Interviewer: The target is tRNA threonylcarbamoyladenosine biosynthesis protein TsaE from a Gammaproteobacteria bacterium.

Target sequence: MKYVVAKEKETSELASKFSKSIYLPLIVGITGPLGAGKTSFVRHFIKKYRESEKVKSPTFGLLEEYNYAEINIIHVDLYRIKKYEKNYIDFYNYHTEKSLFLIEWIDNDQKLMQNSDIIINIEILDENGSREFNLMGNSSRGKRVIENMKNDSI

Starting minibinder: DPELERFVDEFQRIRNNGDDPKAMKKLRKEFKKVLKKKEKEAKKKGEKKPKYSLTVAIIAIYLPPS

Folding the sequences together gives this model.
């Protein structure tokens, strides 16, 4: 399912549409070249739950966690995963049925990518900021989210 | 760790074959038992927490729908 966006407002609208279509828990991978807008999409998504939230790139820390009443968002960045420094975090304390993983550079871990529910690929269409978002269901759960988005007439 | 990798492989198999909630619930129970066992083993060696791959850690907290 493809969306063309040219402005930050359109990225915000897509993030809102996605947020309304998901159910939890969910594993979402985000792919695309450097500067394609992966972190911008994640930022817009998180801000749907708290507008004032300061979203930092987790590239150097591996992950950042955002906990709200309705959702626990785990923002992961696998850009540096090939450096053999794996920060194993005690995920026992994150045990919740409300967990959503947003994983940038998921294609750097093929096993994790194969076990994701949804892949969001972002392509750069031109230098002026146009992007193409391709949202693909990778599991039965992920395919259902995509069908929810297709059936959303609003 | 081959024991934990086997659970990740079984998780993938269940999801690729209809996502049976009973099979997933059983796998999750077994997976939690193995994680607790490995945590106890780490404690005996003076380690606070065992090290897991990122894939194992993510799958361990991922909950299937009821």
């Amino acid at each position: 399912m493809k969306y063309v966006v040219a402005k930050e407002k359109e990225t915000s609208e897509l993030a809102s549409k996605f947020s309304k279509s998901i159910y939890l828990p969910l594993i979402v991978g985000i792919t695309g070249p450097l500067g394609a807008g992966k972190t911008s999409f994640v930022r817009h998504f998180i801000k749907k739950y708290r507008e004032s939230e300061k979203v930092k790139s987790p590239t150097f820390g591996l992950l950042e966690e955002y906990n709200y009443a309705e959702i626990n968002i785990i923002h992961v960045d696998l850009y540096r995963i090939k450096k053999y420094e794996k920060n194993y975090i005690d995920f026992y304390n994150y045990h919740t049925e409300k967990s959503l993983f947003l994983i940038e550079w998921i294609d750097n871990d093929q096993k994790l990518m194969q076990n994701s529910d949804i892949i969001i690929n972002i392509e750069i269409l031109d230098e002026n900021g146009s992007r193409e978002f391709n949202l693909m269901g990778n599991s039965s759960r992920g395919k259902r989210v995509i069908e929810n988005m297709k059936n959303d007439s609003i | 760790d081959p024991e934990l990798e086997r659970f990740v492989d079984e998780f993938q198999r269940i999801r690729n074959n209809g996502d049976d909630p009973k099979a997933m619930k059983k796998l999750r129970k077994e997976f939690k038992k193995v994680l607790k066992k490995k945590e106890k083993e780490a404690k005996k060696k003076g380690e606070k927490k065992p090290k897991y791959s990122l894939t194992v850690a993510i799958i361990a907290i991922y909950l299937p729908p009821s």

Designer: Every structure and binding outcome here is a prediction, with no experimental measurement behind it.

Interviewer: Binder R15 makes a salt bridge with target D117 and hydrogen bonds to S139 and the N115 backbone. Would R15->Y bind any differently?

Designer: Yes, more weakly, by prediction. No reliable pose emerges, but tyrosine probably cannot replace the charge pairing. The starting design remains our template, the best so far, which only an improvement replaces.

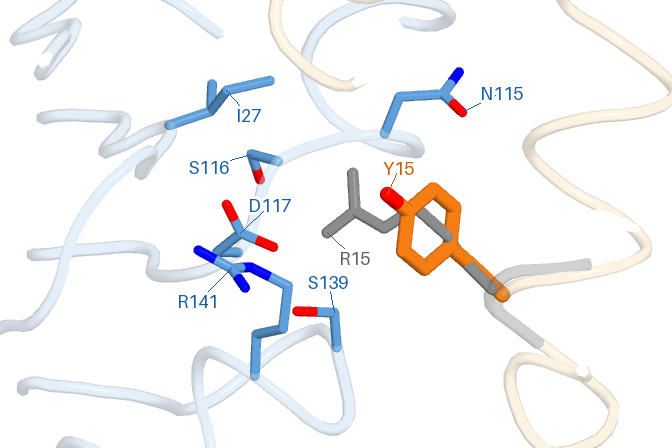
R15->Y (old side chain gray, new orange) with target I27, N115, D117 and S139 (blue). These views use one predicted model apiece and draw its polar contacts as dashes; the text goes by what most predictions agree on, which may be fewer bonds.

Interviewer: Binder T55 grazes target D109, K111 and L112, while binder P65 has no lasting contact. How does T55->D/P65->E change binding?

Designer: It erodes predicted binding. The pose is uncertain. Aspartate may sit poorly near the target's acidic D109 and hydrophobic L112, though either substitution could be responsible.

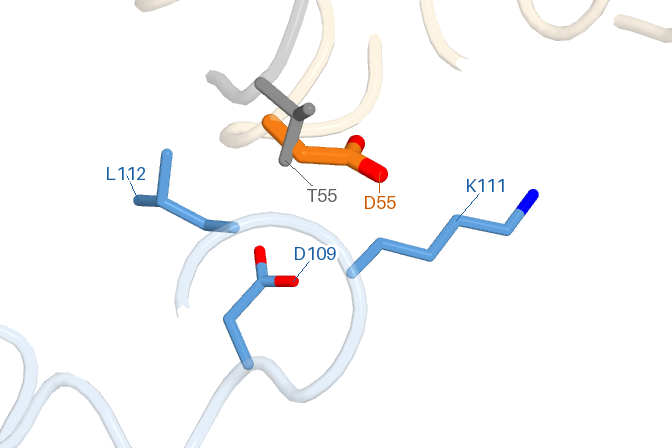
T55->D with target D109, K111 and L112.

Interviewer: Binder R28 has no stable target partner. What does R28->E do to the interaction?

Designer: It is predicted to loosen it. There is no dependable pose, and the contacts don't explain the loss.

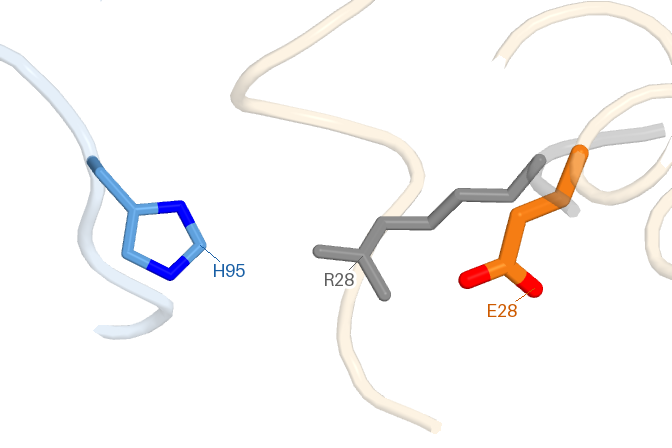
R28->E with target H95.

Interviewer: Binder A57 rests against target F91, while binder K32 and P65 lack steady contacts. Would K32->Q/A57->G/P65->A bind differently from the template?

Designer: Yes, weaker binding is expected, with the geometry unresolved. Glycine removes a packing methyl group and may destabilize helix 3, but its effect isn't isolated.

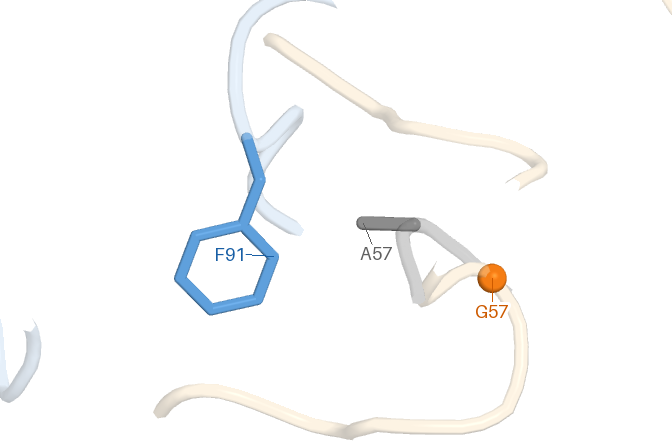
A57->G with target F91.

Interviewer: Binder I58, in helix 3, nestles against target I27, F101 and L112. How does I58->L affect binding?

Designer: Modelled binding erodes. Leucine can't be placed confidently, but since it is similarly hydrophobic, this patch probably prefers isoleucine's branching.

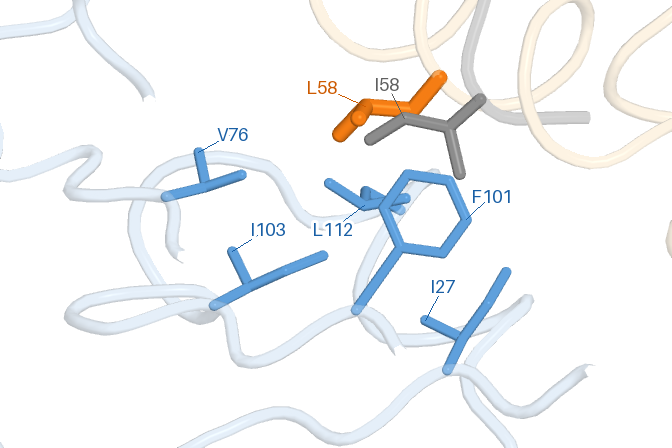
I58->L with target I27, F101 and L112.

Interviewer: Binder Y62 lies against target P25, L26 and I27 and hydrogen-bonds to D117 and R141. What does Y62->K/P65->L, which also changes that unengaged proline, do?

Designer: It loosens the predicted interaction and leaves no clear pose. Losing the aromatic ring and its hydroxyl is the likely cause, though the substitutions come together.

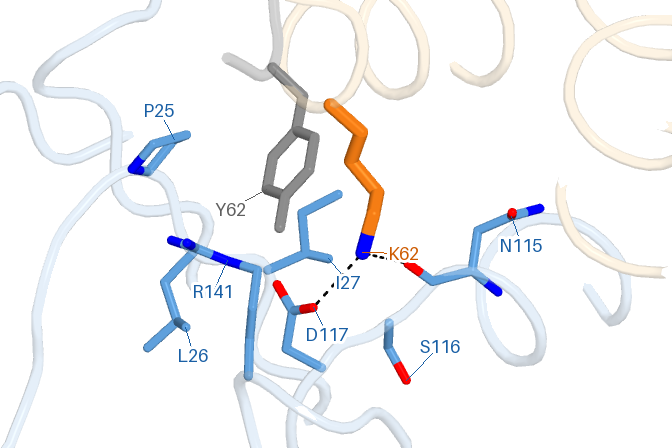
Y62->K with target P25, L26, I27, D117 and R141.

Interviewer: Binder L63 only brushes target H95 and T96. Would L63->F bind any differently?

Designer: No, essentially no differently in the prediction, so the template stays. Phenylalanine finds no steady partner, suggesting this helix 3 position contributes little, although binder I61 gains contact with target I27.

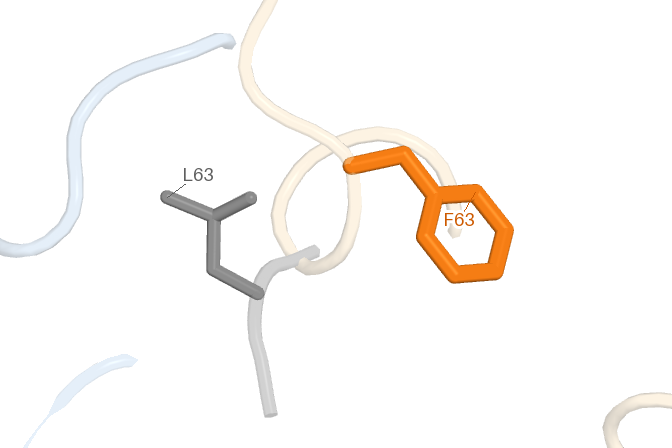
L63->F, the old binder overlaid on the new pose, with no target residue close enough to draw.

Interviewer: In a binder loop, K49 has no steady contact, K51 touches target Y88, and Y52 packs and hydrogen-bonds with target Y92. How does K49->R/K51->D/Y52->H change binding?

Designer: It erodes computed binding. The new contacts are unclear. Histidine may not reproduce tyrosine's fit, but no single substitution can be blamed.

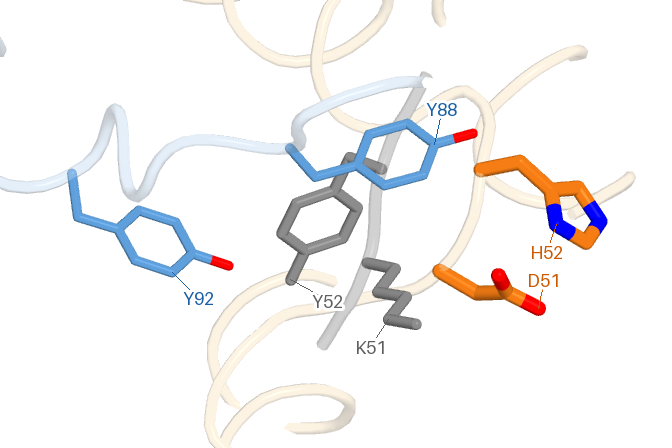
Y52->H and K51->D, overlaid on the earlier pose, with target Y88 and Y92.

Interviewer: Binder R15 pairs with target D117, binder D19 skims target S140 and R141, and binder I58 meets the hydrophobic patch. What does R15->I/D19->S/I58->T do?

Designer: The modelled interaction loosens, without a trustworthy pose. Losing both charge pairing and hydrophobic bulk plausibly hurts, consistent with the earlier rounds at positions 15 and 58.

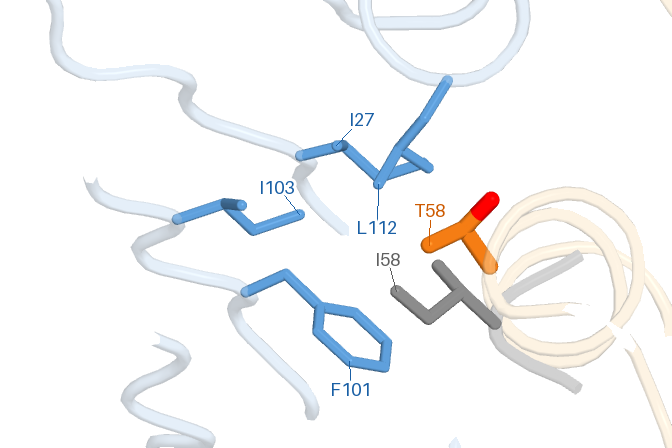
I58->T with target I27, F101, I103 and L112.

Interviewer: Binder loop residues N17 and P65 both lack steady target contacts. Would N17->E/P65->L bind differently?

Designer: Yes, more strongly, by prediction, and this becomes the template. Neither new residue engages the target consistently. Binder Q12 gains contact with target Q114, and binder R15 loses its hydrogen bond to target S139, which doesn't clearly explain the gain.

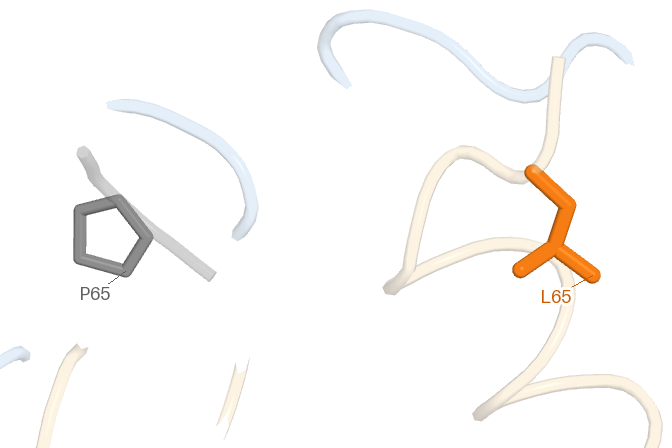
P65->L, the old binder overlaid on the new pose, with no target residue close enough to draw.

Interviewer: Binder Q12 now touches target Q114 and N115, its backbone hydrogen-bonding to the latter, while binder K49 remains unengaged. How does Q12->L/K49->E change binding?

Designer: It is expected to erode binding. The arrangement is uncertain: leucine may suit those polar neighbors poorly, or the charge reversal may hurt.

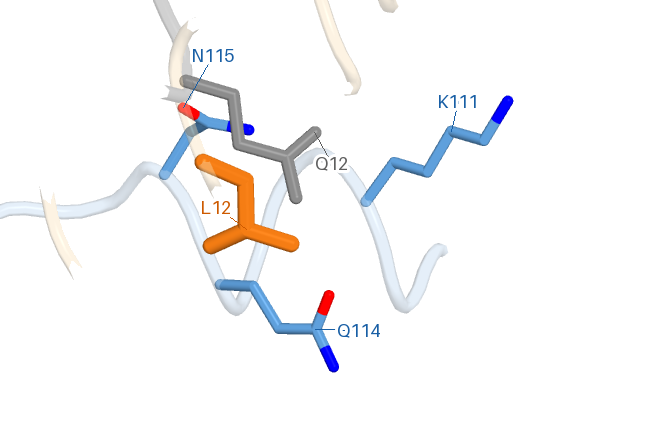
Q12->L with target K111, Q114 and N115.

Interviewer: Binder F11, in helix 1, presses against target I27 and N115. What does F11->Y do to the interaction?

Designer: It loosens it sharply in the prediction. No convincing pose results, but the only addition is a hydroxyl, which may be crowded or buried without a partner.

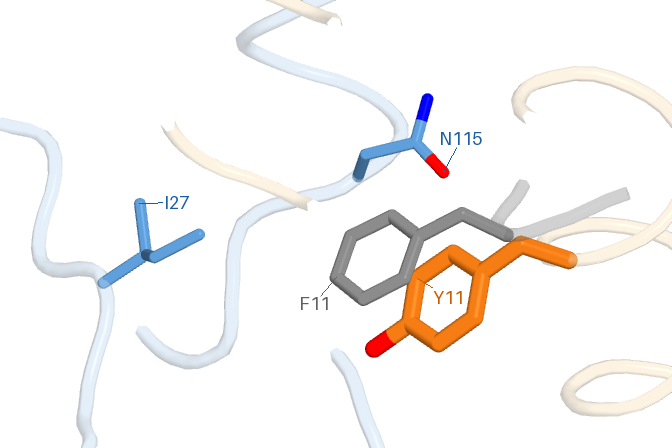
F11->Y with target I27 and N115.

Interviewer: Binder A60, in helix 3, sits against target F91. Would A60->M bind differently?

Designer: Yes, more weakly, as modelled. Methionine's placement is unresolved, but it is probably too bulky beside that ring.

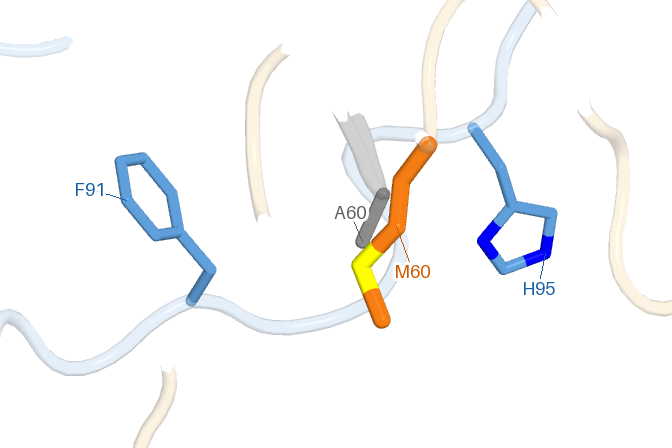
A60->M with target F91 and H95.

Interviewer: Binder D9, in helix 1, forms a salt bridge with target K111. How does D9->Y change binding?

Designer: Predicted binding erodes. With no firm pose to inspect, the simplest inference is that the lysine loses an acidic partner.

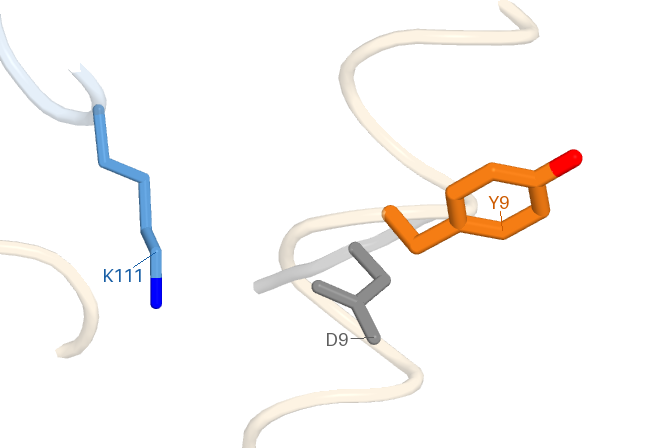
D9->Y with target K111.

Interviewer: Binder K51 touches target Y88. In the binder's tail, P64 grazes target T96 and S66 has no steady partner. What does K51->E/P64->G/S66->N do?

Designer: It tightens the predicted interaction, and all three enter the template. Binder E51 and G64 keep those contacts, while N66 packs against target Y92 and T96 and hydrogen-bonds to T96 and the Y94 backbone. Glycine's flexibility may help the amide reach them, though the credit can't be divided.

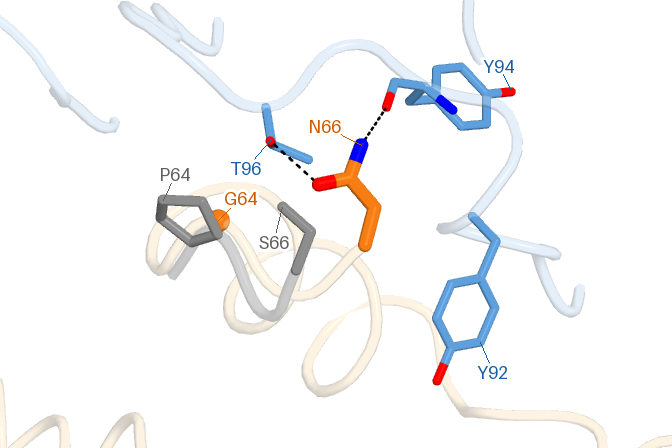
S66->N and P64->G, the old binder overlaid on the new pose, with target Y92, Y94 and T96.

Interviewer: Binder T55, in helix 3, now leans on target K111. Would T55->V bind differently?

Designer: Yes, stronger binding is predicted, and valine joins the template. It contacts both K111 and L112 on the target. Swapping a hydroxyl for a methyl likely suits the leucine and the lysine's hydrocarbon stem, which also fits the earlier loss involving aspartate.

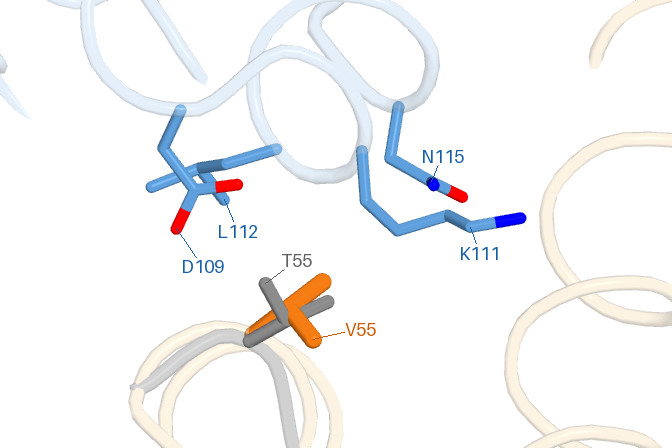
T55->V with target D109, K111, L112 and N115.

Interviewer: Binder N16, ending helix 1, only just reaches target N138, S139 and S140. How does N16->Q change binding?

Designer: It boosts computed binding and is carried forward. Glutamine hydrogen-bonds to the target's N138 backbone, probably thanks to its extra methylene, although binder Q12 loses its packing against target N115.

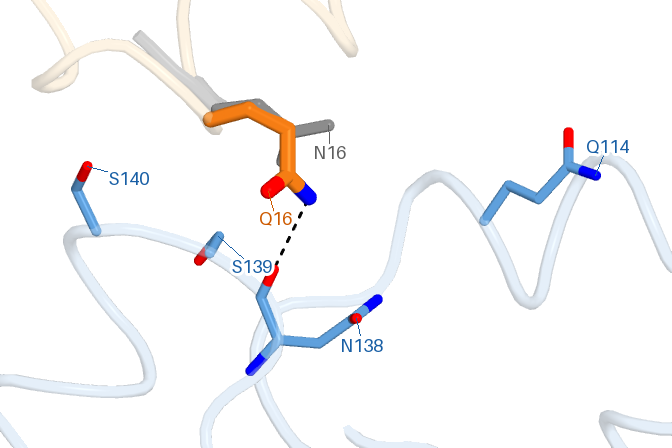
N16->Q with target Q114, N138, S139 and S140.

Interviewer: Which design is best overall?

Designer: The one carrying N16->Q/N17->E/K51->E/T55->V/P64->G/P65->L/S66->N. It is predicted to bind far better than the start, with a confidently modelled interface.

Final sequence: DPELERFVDEFQRIRQEGDDPKAMKKLRKEFKKVLKKKEKEAKKKGEKKPEYSLVVAIIAIYLGLN

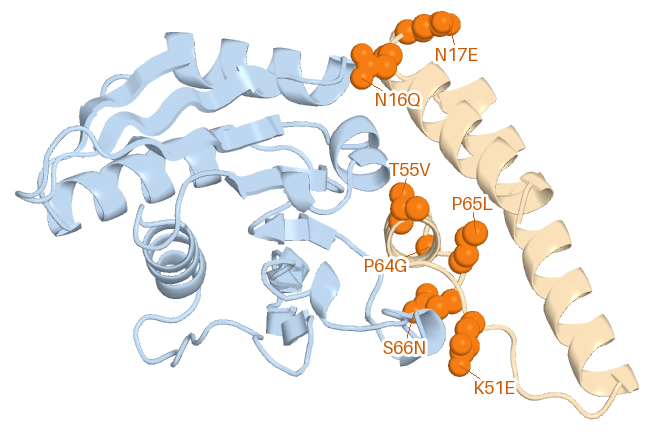
The final complex, target pale blue and binder pale orange, with side chains that differ from the start as orange spheres.

Interviewer: What does this target want from a binder?

Designer: The predictions favor a closely fitted hydrophobic center: binder F11 and I58 against target I27, binder L54 and V55 against target L112, and binder I61 and a small A60 against target F91. Binder Y62 adds a ring against target P25 and a hydrogen bond to R141.

Around that, they favor matched polar groups on the binder: an acid at 9 for target K111, arginine at 15 for target D117, and amides at 16 and probably 66 that reach the target's backbone.

They disfavor removing those salt bridges, reshaping binder I58, enlarging A60 and, especially, adding a hydroxyl to F11. Even a position without steady contacts, such as binder R28, may not tolerate a charge reversal.